# Side-chain requirements of a nanobody against a Clp ATPase domain

The target is a Clp ATPase C-terminal domain-containing protein from the flowering plant group Pentapetalae. The site spans helices, strands and loops, and mixes charged side chains with hydrophobic ones.

Target sequence: MNRIDEYIVFQPLDLKAISKIVEFQMGRVKKMLEQKKMNLEYTKEALDLLAQLGFDPNNGARPVKRVIQEIVKKEISLKLLKGEFAEEDTILLDVDQTNNKLVIKKLEIDNAQVEEMVA

Starting nanobody sequence: EVQLVESGGGLVEAGGSLRLSCVASGLSISDYAMAWFRQVPGQEREFVSHISLGSGNTYYADSVKGRFTISRDNAKNAMYLQMNELKPDDTAVYYCAANNRGIFIRPRLRDADFWGQGTQVTVSS

The predicted pose of the binder on its target:
Amino acid sequence: MNRIDEYIVFQPLDLKAISKIVEFQMGRVKKMLEQKKMNLEYTKEALDLLAQLGFDPNNGARPVKRVIQEIVKKEISLKLLKGEFAEEDTILLDVDQTNNKLVIKKLEIDNAQVEEMVA
Amino acid sequence: EVQLVESGGGLVEAGGSLRLSCVASGLSISDYAMAWFRQVPGQEREFVSHISLGSGNTYYADSVKGRFTISRDNAKNAMYLQMNELKPDDTAVYYCAANNRGIFIRPRLRDADFWGQGTQVTVSS
Repeated sequence: MNRIDEYIVFQPLDLKAISKIVEFQMGRVKKMLEQKKMNLEYTKEALDLLAQLGFDPNNGARPVKRVIQEIVKKEISLKLLKGEFAEEDTILLDVDQTNNKLVIKKLEIDNAQVEEMVA
Repeated sequence: EVQLVESGGGLVEAGGSLRLSCVASGLSISDYAMAWFRQVPGQEREFVSHISLGSGNTYYADSVKGRFTISRDNAKNAMYLQMNELKPDDTAVYYCAANNRGIFIRPRLRDADFWGQGTQVTVSS
């Protein structure tokens, strides 16, 4: 039994440490999607939300790996089955600020100048 | 105070090369997505290239693909644009930009939170 591991378990994990774990796990998702000829991108807000979900003290420490499996990998797989993405597409993870929910959509990069209409 | 300072512009013959630099102060580029835009007088500023923060993926406008290469050096707090096989149509003021989101989702002027003052690139035929 490793005393350092036990000591870490007894102290609250900070969001910085969890955020690094999220970044590492997202890098693995990116590499998995690259094998399928797809790219992965994510906003800072999406990483922050995933870190918060993995650091919910009311439900104990939820493993970040499980959060990414359930919320990220599963949802991407479902959208792939629905035909929402094709080879060479970039999948974007963002946050719906109104509902504080992860959004998974196609990143649209058409040409050099695309004006986004303000709704 | 955040400052982005471009350098490396100048006059070059068609087919030549230039390397632009963007050095940041007041922010760490390791926390931002970084981009290059360019502007010809009388036209809107247009996207050239960006590099995302998290994934590190690079993106290019179709007009510069295969000729331009964006890179960053976090230790020097600098971003670069290597421009090869320059054409007269590449003549413009080139701007460095940064955003807080970590990616330029649709690389548009509104996606940038910070701008540099620009460096002139002139490509003669």

All structures and binding effects are computed rather than measured. Residues are numbered sequentially along each chain, not by an antibody scheme. Every swap is made in the binder, on the best design so far, called the current lead.

## 1. Positions 52 and 108

The predicted effect of Ser52 to Glu with Arg108 to Tyr is a reduction in binding. Originally, Ser52 hydrogen-bonds to target Glu41, and Arg108 lies against target Glu115 and Glu116. The mutant cannot be placed reliably. Repulsion between Glu52 and target Glu41 is plausible, but either swap could be responsible.

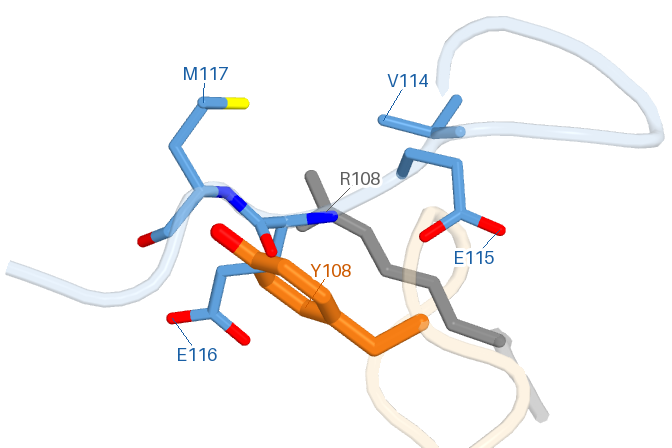
Arg108 to Tyr, overlaid on the earlier pose, with the old side chain gray, the new one orange and target residues, including Glu115 and Glu116, blue. Here and below, any dashes link polar atoms that lie close in one sampled model; only those that persist from model to model count as bonds in the text.

## 2. Positions 54 and 59

Changing Gly54 to Asn and Tyr59 to Leu is predicted to hurt binding. In CDR2, Gly54 only grazes target Tyr42, whereas Tyr59 hydrogen-bonds to target Glu41 and rests against Ile109. Leucine cannot make that bond, though the new complex is too uncertain to interpret.

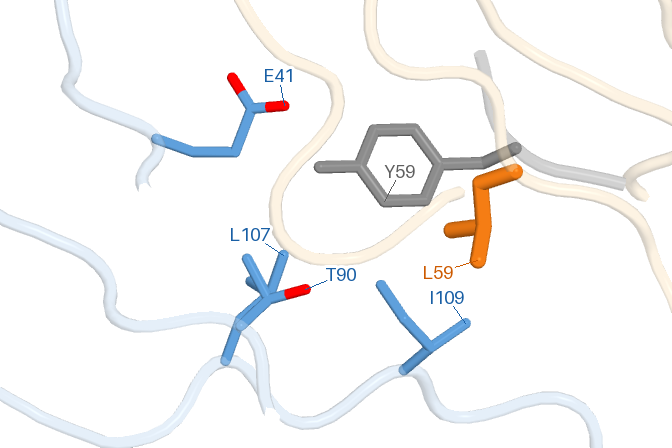
Tyr59 to Leu, with target Glu41 and Ile109.

## 3. Position 55

Ser55 to Lys appears to impair modelled binding. Serine touches target Lys30 and hydrogen-bonds to Glu41. No dependable pose emerges, perhaps because a long, positive side chain fits poorly beside target Lys30.

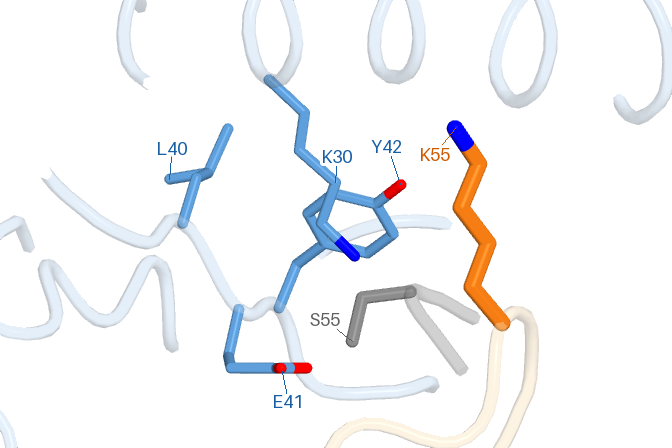
Ser55 to Lys, with target Lys30 and Glu41.

## 4. Position 106

With Arg106 to Lys, the binder likely ranks alongside the current lead in predicted binding, and the swap is not kept. Both residues merely brush target Glu108, consistent with a neutral exchange, although binder Arg108 stops packing against target Glu115.

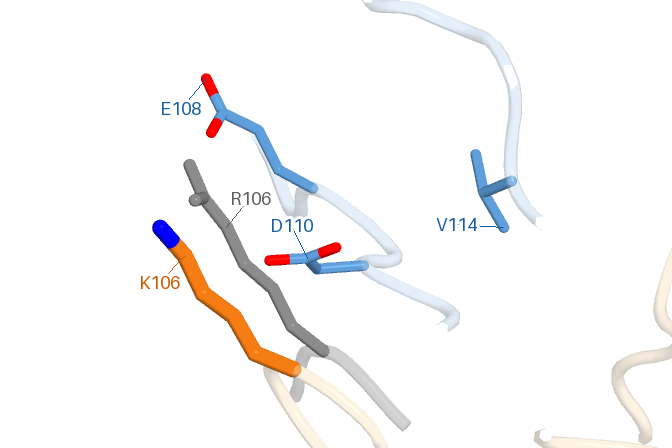
Arg106 to Lys, with target Glu108 and Asp110.

## 5. Position 59

Our model estimates that Tyr59 to Phe diminishes binding. The swap removes only the hydroxyl that bonds to target Glu41, yet the binder's placement becomes uncertain, suggesting that this lead depends on the bond.

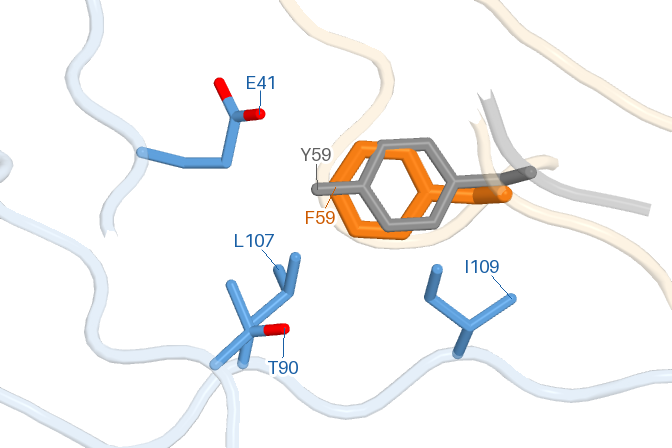
Tyr59 to Phe, with target Glu41 and Ile109.

## 6. Position 52

The Ser52 to Gly mutant is predicted to bind less tightly than the current lead. It has no well-defined pose, possibly because glycine gives up the hydrogen bond to target Glu41 and loosens CDR2.

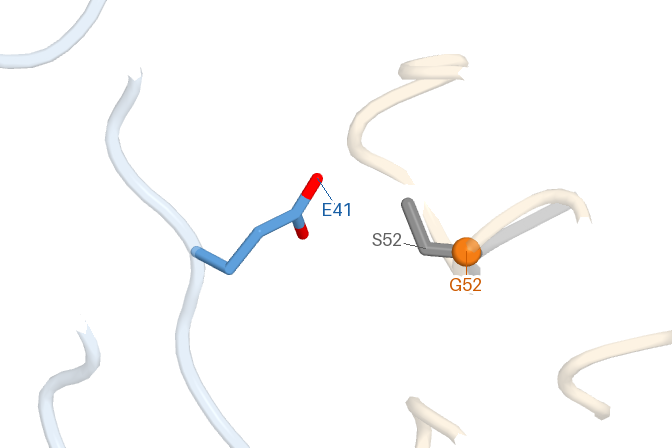
Ser52 to Gly, with target Glu41.

## 7. Position 59

The computed effect of Tyr59 to Leu alone is a reduction in binding. Leucine lacks both the hydroxyl and the ring that meet target Glu41 and Ile109, which may explain why no reliable complex emerges even with binder Gly54 intact.

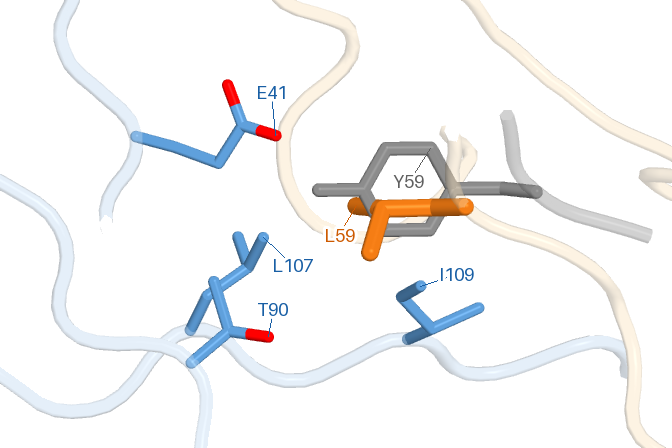
Tyr59 to Leu, with target Glu41, Leu107 and Ile109.

## 8. Position 105

The Ile105 to Tyr swap helps predicted binding and gives a new lead. This CDR3 residue keeps its packing against target Leu92 and Leu107, reaches Thr43 and hydrogen-bonds to Asp94. Tyrosine seems to suit a hydrophobic patch with a polar rim. Binder Arg106 gains a backbone bond to target Glu108, while binder Arg101 loses its salt bridge to target Asp94.

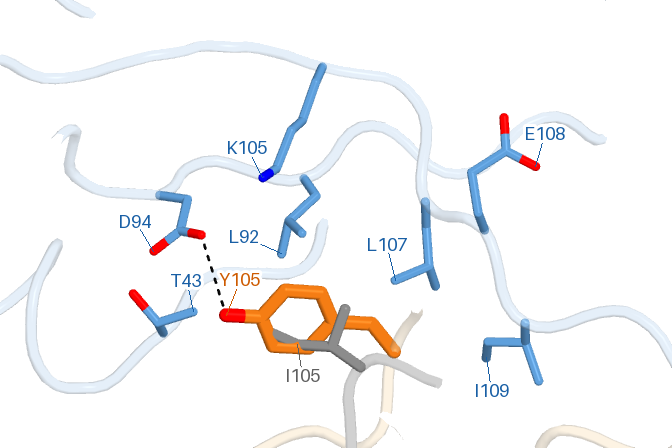
Ile105 to Tyr, with target Thr43, Leu92, Asp94 and Leu107.

## 9. Position 55

Ser55 to Ile appears to weaken predicted binding. Isoleucine contacts target Lys30 and Tyr42 but cannot hydrogen-bond to Glu41. The binder shifts, and its Tyr105 and Arg106 lose their bonds to target Asp94 and Glu108. New bonds from binder Asn57 and Arg101 apparently fail to compensate.

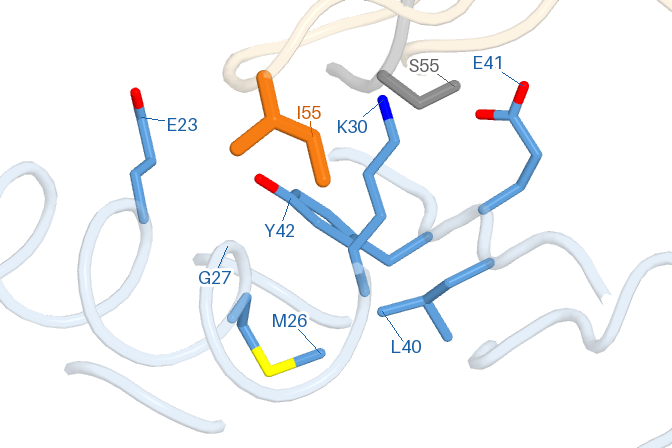
Ser55 to Ile, with target Lys30, Glu41 and Tyr42.

## 10. Position 52

With Ser52 to Gly, the binder is expected to rank below the current lead. The bond to target Glu41 disappears and no lasting contact replaces it, so the hydroxyl seems to matter even with binder Tyr105 present.

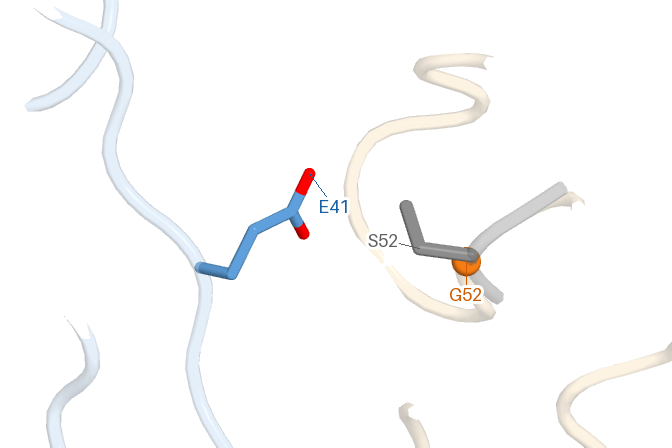
Ser52 to Gly, with target Glu41.

## 11. Positions 54 and 55

Our model estimates that Gly54 to Phe with Ser55 to Thr greatly boosts binding, and both are carried forward. Where glycine scarcely reaches target Tyr42, phenylalanine nestles against target Glu23, Tyr42, Lys44 and Leu47. Threonine preserves the contact with target Lys30 and the bond to Glu41, and now also packs against that glutamate. Surface buried by the ring is a plausible contributor, but neither swap is tested alone.

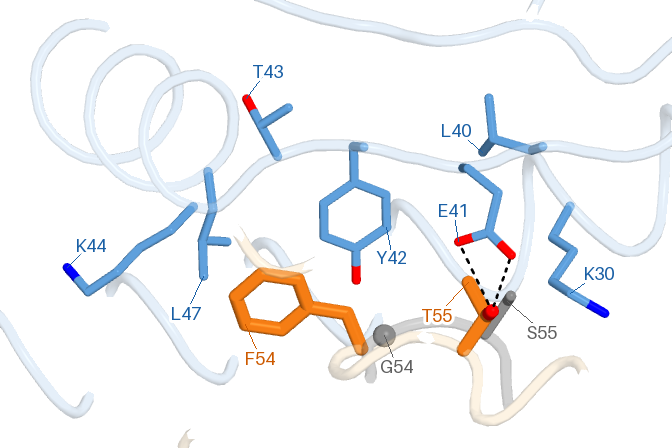
Gly54 to Phe and Ser55 to Thr, with target Lys30, Glu41, Tyr42 and Leu47.

## 12. Position 100

The Asn100 to Arg mutant is predicted to bind about as tightly as the current lead, which stands. Both side chains only skim target Lys44, so the added charge probably has little to act on.

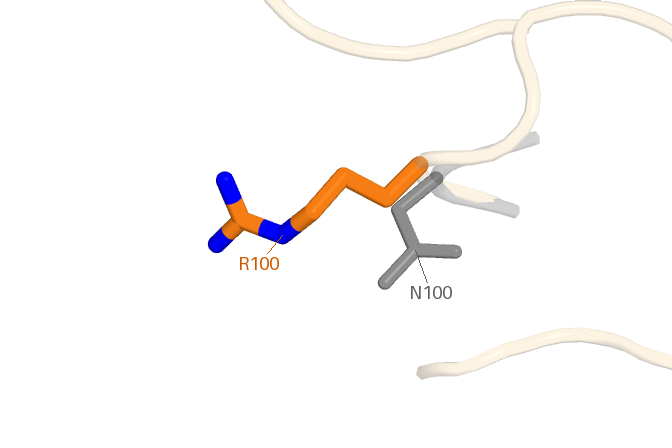
Asn100 to Arg, with no target residue near enough to draw.

## 13. Positions 106 and 111

The predicted effect of Arg106 to Thr with Asp111 to Glu is an improvement, making this mutant the current lead. Like arginine, Thr106 packs against target Glu108 and bonds to the backbones of target Glu108 and Asp110. Binder residue 111 has no persistent contact in either form. Binder Arg101 gains packing against target Thr43, but the contacts do not clearly explain the result.

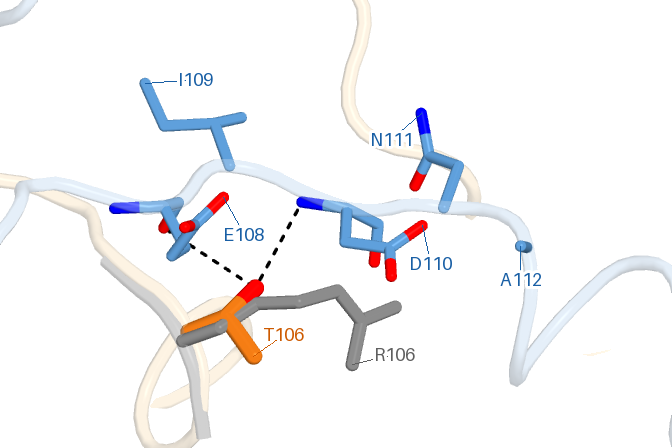
Arg106 to Thr, with target Glu108 and Asp110.

## 14. Positions 59 and 109

Changing Tyr59 to Trp and Leu109 to Phe hurts computed binding. Tryptophan keeps the bond to target Glu41 but trades target Ile109 for Thr90. Phenylalanine retains leucine's contact with target Ile109 and extends to Asp110 and Asn111, while binder Arg101 leaves target Thr43. The added bulk may fit poorly at either position.

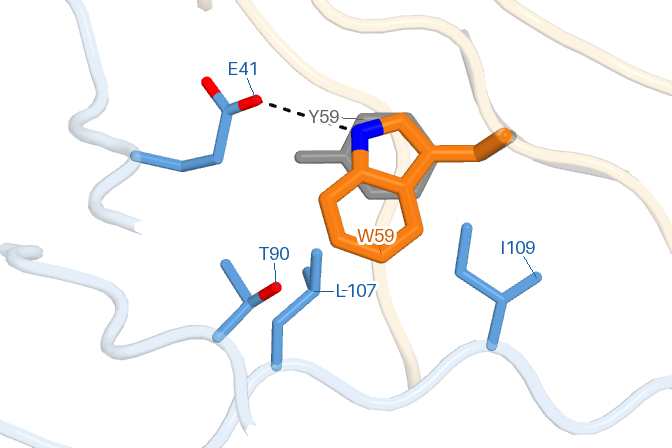
Tyr59 to Trp, with target Glu41, Thr90 and Ile109.

## 15. Position 104

Phe104 to Ile appears to impair modelled binding. Phenylalanine hardly meets target Leu107 and Ile109, and isoleucine makes no stable contact. Nevertheless, the binder moves, losing packing against target Thr43 and the backbone bond to target Glu108. The ring may support the shape of CDR3.

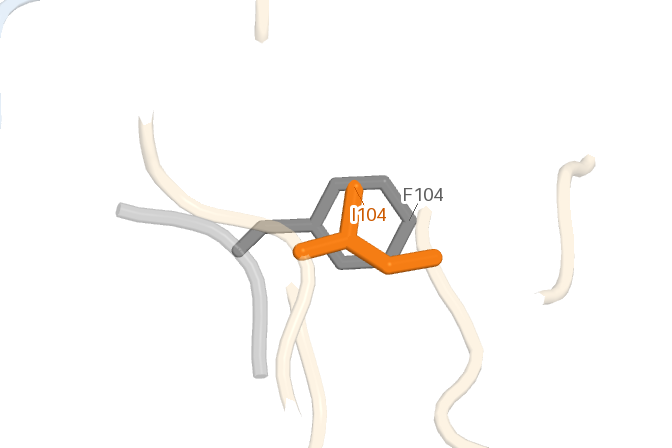
Phe104 to Ile, with no target residue near enough to draw.

## 16. Positions 54 and 109

With Phe54 to Glu and Leu109 to Phe, the binder likely ranks far below the current lead in predicted binding. Glu54 still touches target Tyr42 and Leu47, but loses Lys44 and brings a negative charge close to target Glu23. Phe109 again reaches target Asp110 and Asn111. Repulsion and loss of the ring probably contribute, although neither swap is isolated.

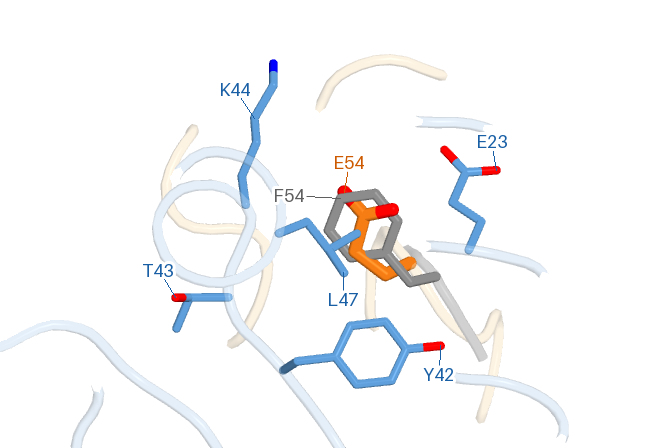
Phe54 to Glu, with target Glu23, Tyr42 and Leu47.

## 17. Positions 59 and 100

Our model estimates that Tyr59 to Phe with Asn100 to Gly leaves binding about unchanged, so the current lead stays. Phe59 loses the bond to target Glu41 but still packs against target Glu41, Leu107 and Ile109, while residue 100 remains marginal to target Lys44. In contrast to mutant 5, the improved interface may now tolerate losing the hydroxyl, or Gly100 may compensate.

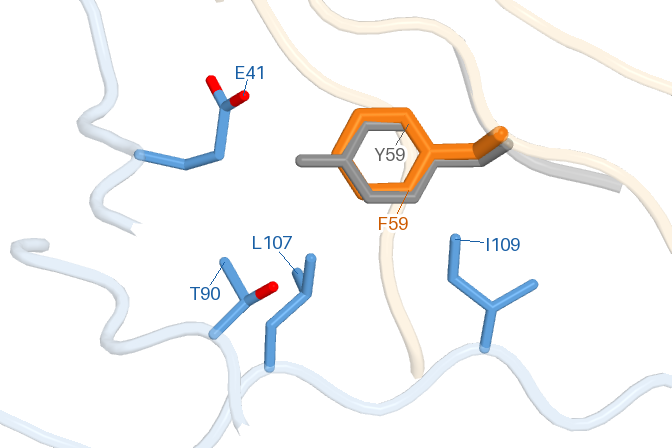
Tyr59 to Phe, with target Glu41, Leu107 and Ile109.

## The final design and the target's preferences

The best design is mutant 13, which carries Gly54 to Phe, Ser55 to Thr, Ile105 to Tyr, Arg106 to Thr and Asp111 to Glu. It is predicted to bind far better than the starting nanobody, with a confidently modelled interface.

Final sequence: EVQLVESGGGLVEAGGSLRLSCVASGLSISDYAMAWFRQVPGQEREFVSHISLFTGNTYYADSVKGRFTISRDNAKNAMYLQMNELKPDDTAVYYCAANNRGIFYTPRLREADFWGQGTQVTVSS

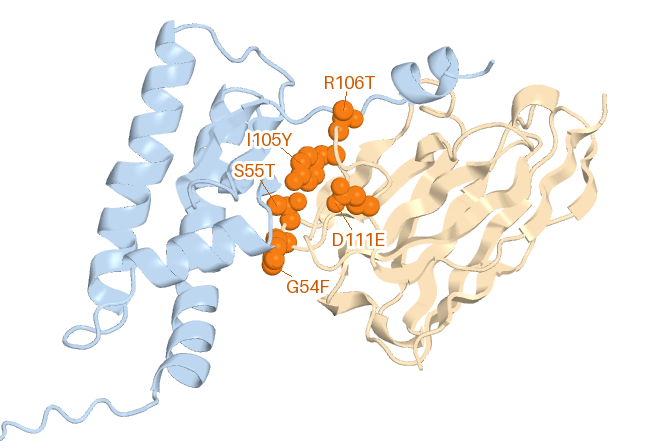
The final complex, with the target pale blue, the binder pale orange and the changed side chains as orange spheres.

The predictions favor a CDR2 that surrounds target Glu41 with hydrogen-bond donors: Ser52, Thr55, Asn57 and Tyr59. Positions 52 and 55 do best with small hydroxyl-bearing residues. Position 59 prefers tyrosine, with phenylalanine tolerated only in the improved design alongside Gly100. Paired with Thr55, an aromatic residue at 54 is favored against target Tyr42 and Leu47.

In CDR3, the predictions favor Tyr105 spanning target Leu92, Leu107 and Asp94, a retained Phe104, and backbone bonds from positions 101 and 106 to target Lys44 and Glu108. Position 100 appears permissive. They disfavor glycine at 52, lysine or isoleucine at 55, and leucine at 59. On the evidence of paired swaps only, acidic residues at 52 or 54, tryptophan at 59, tyrosine at 108 and phenylalanine at 109 are also best avoided in the binder.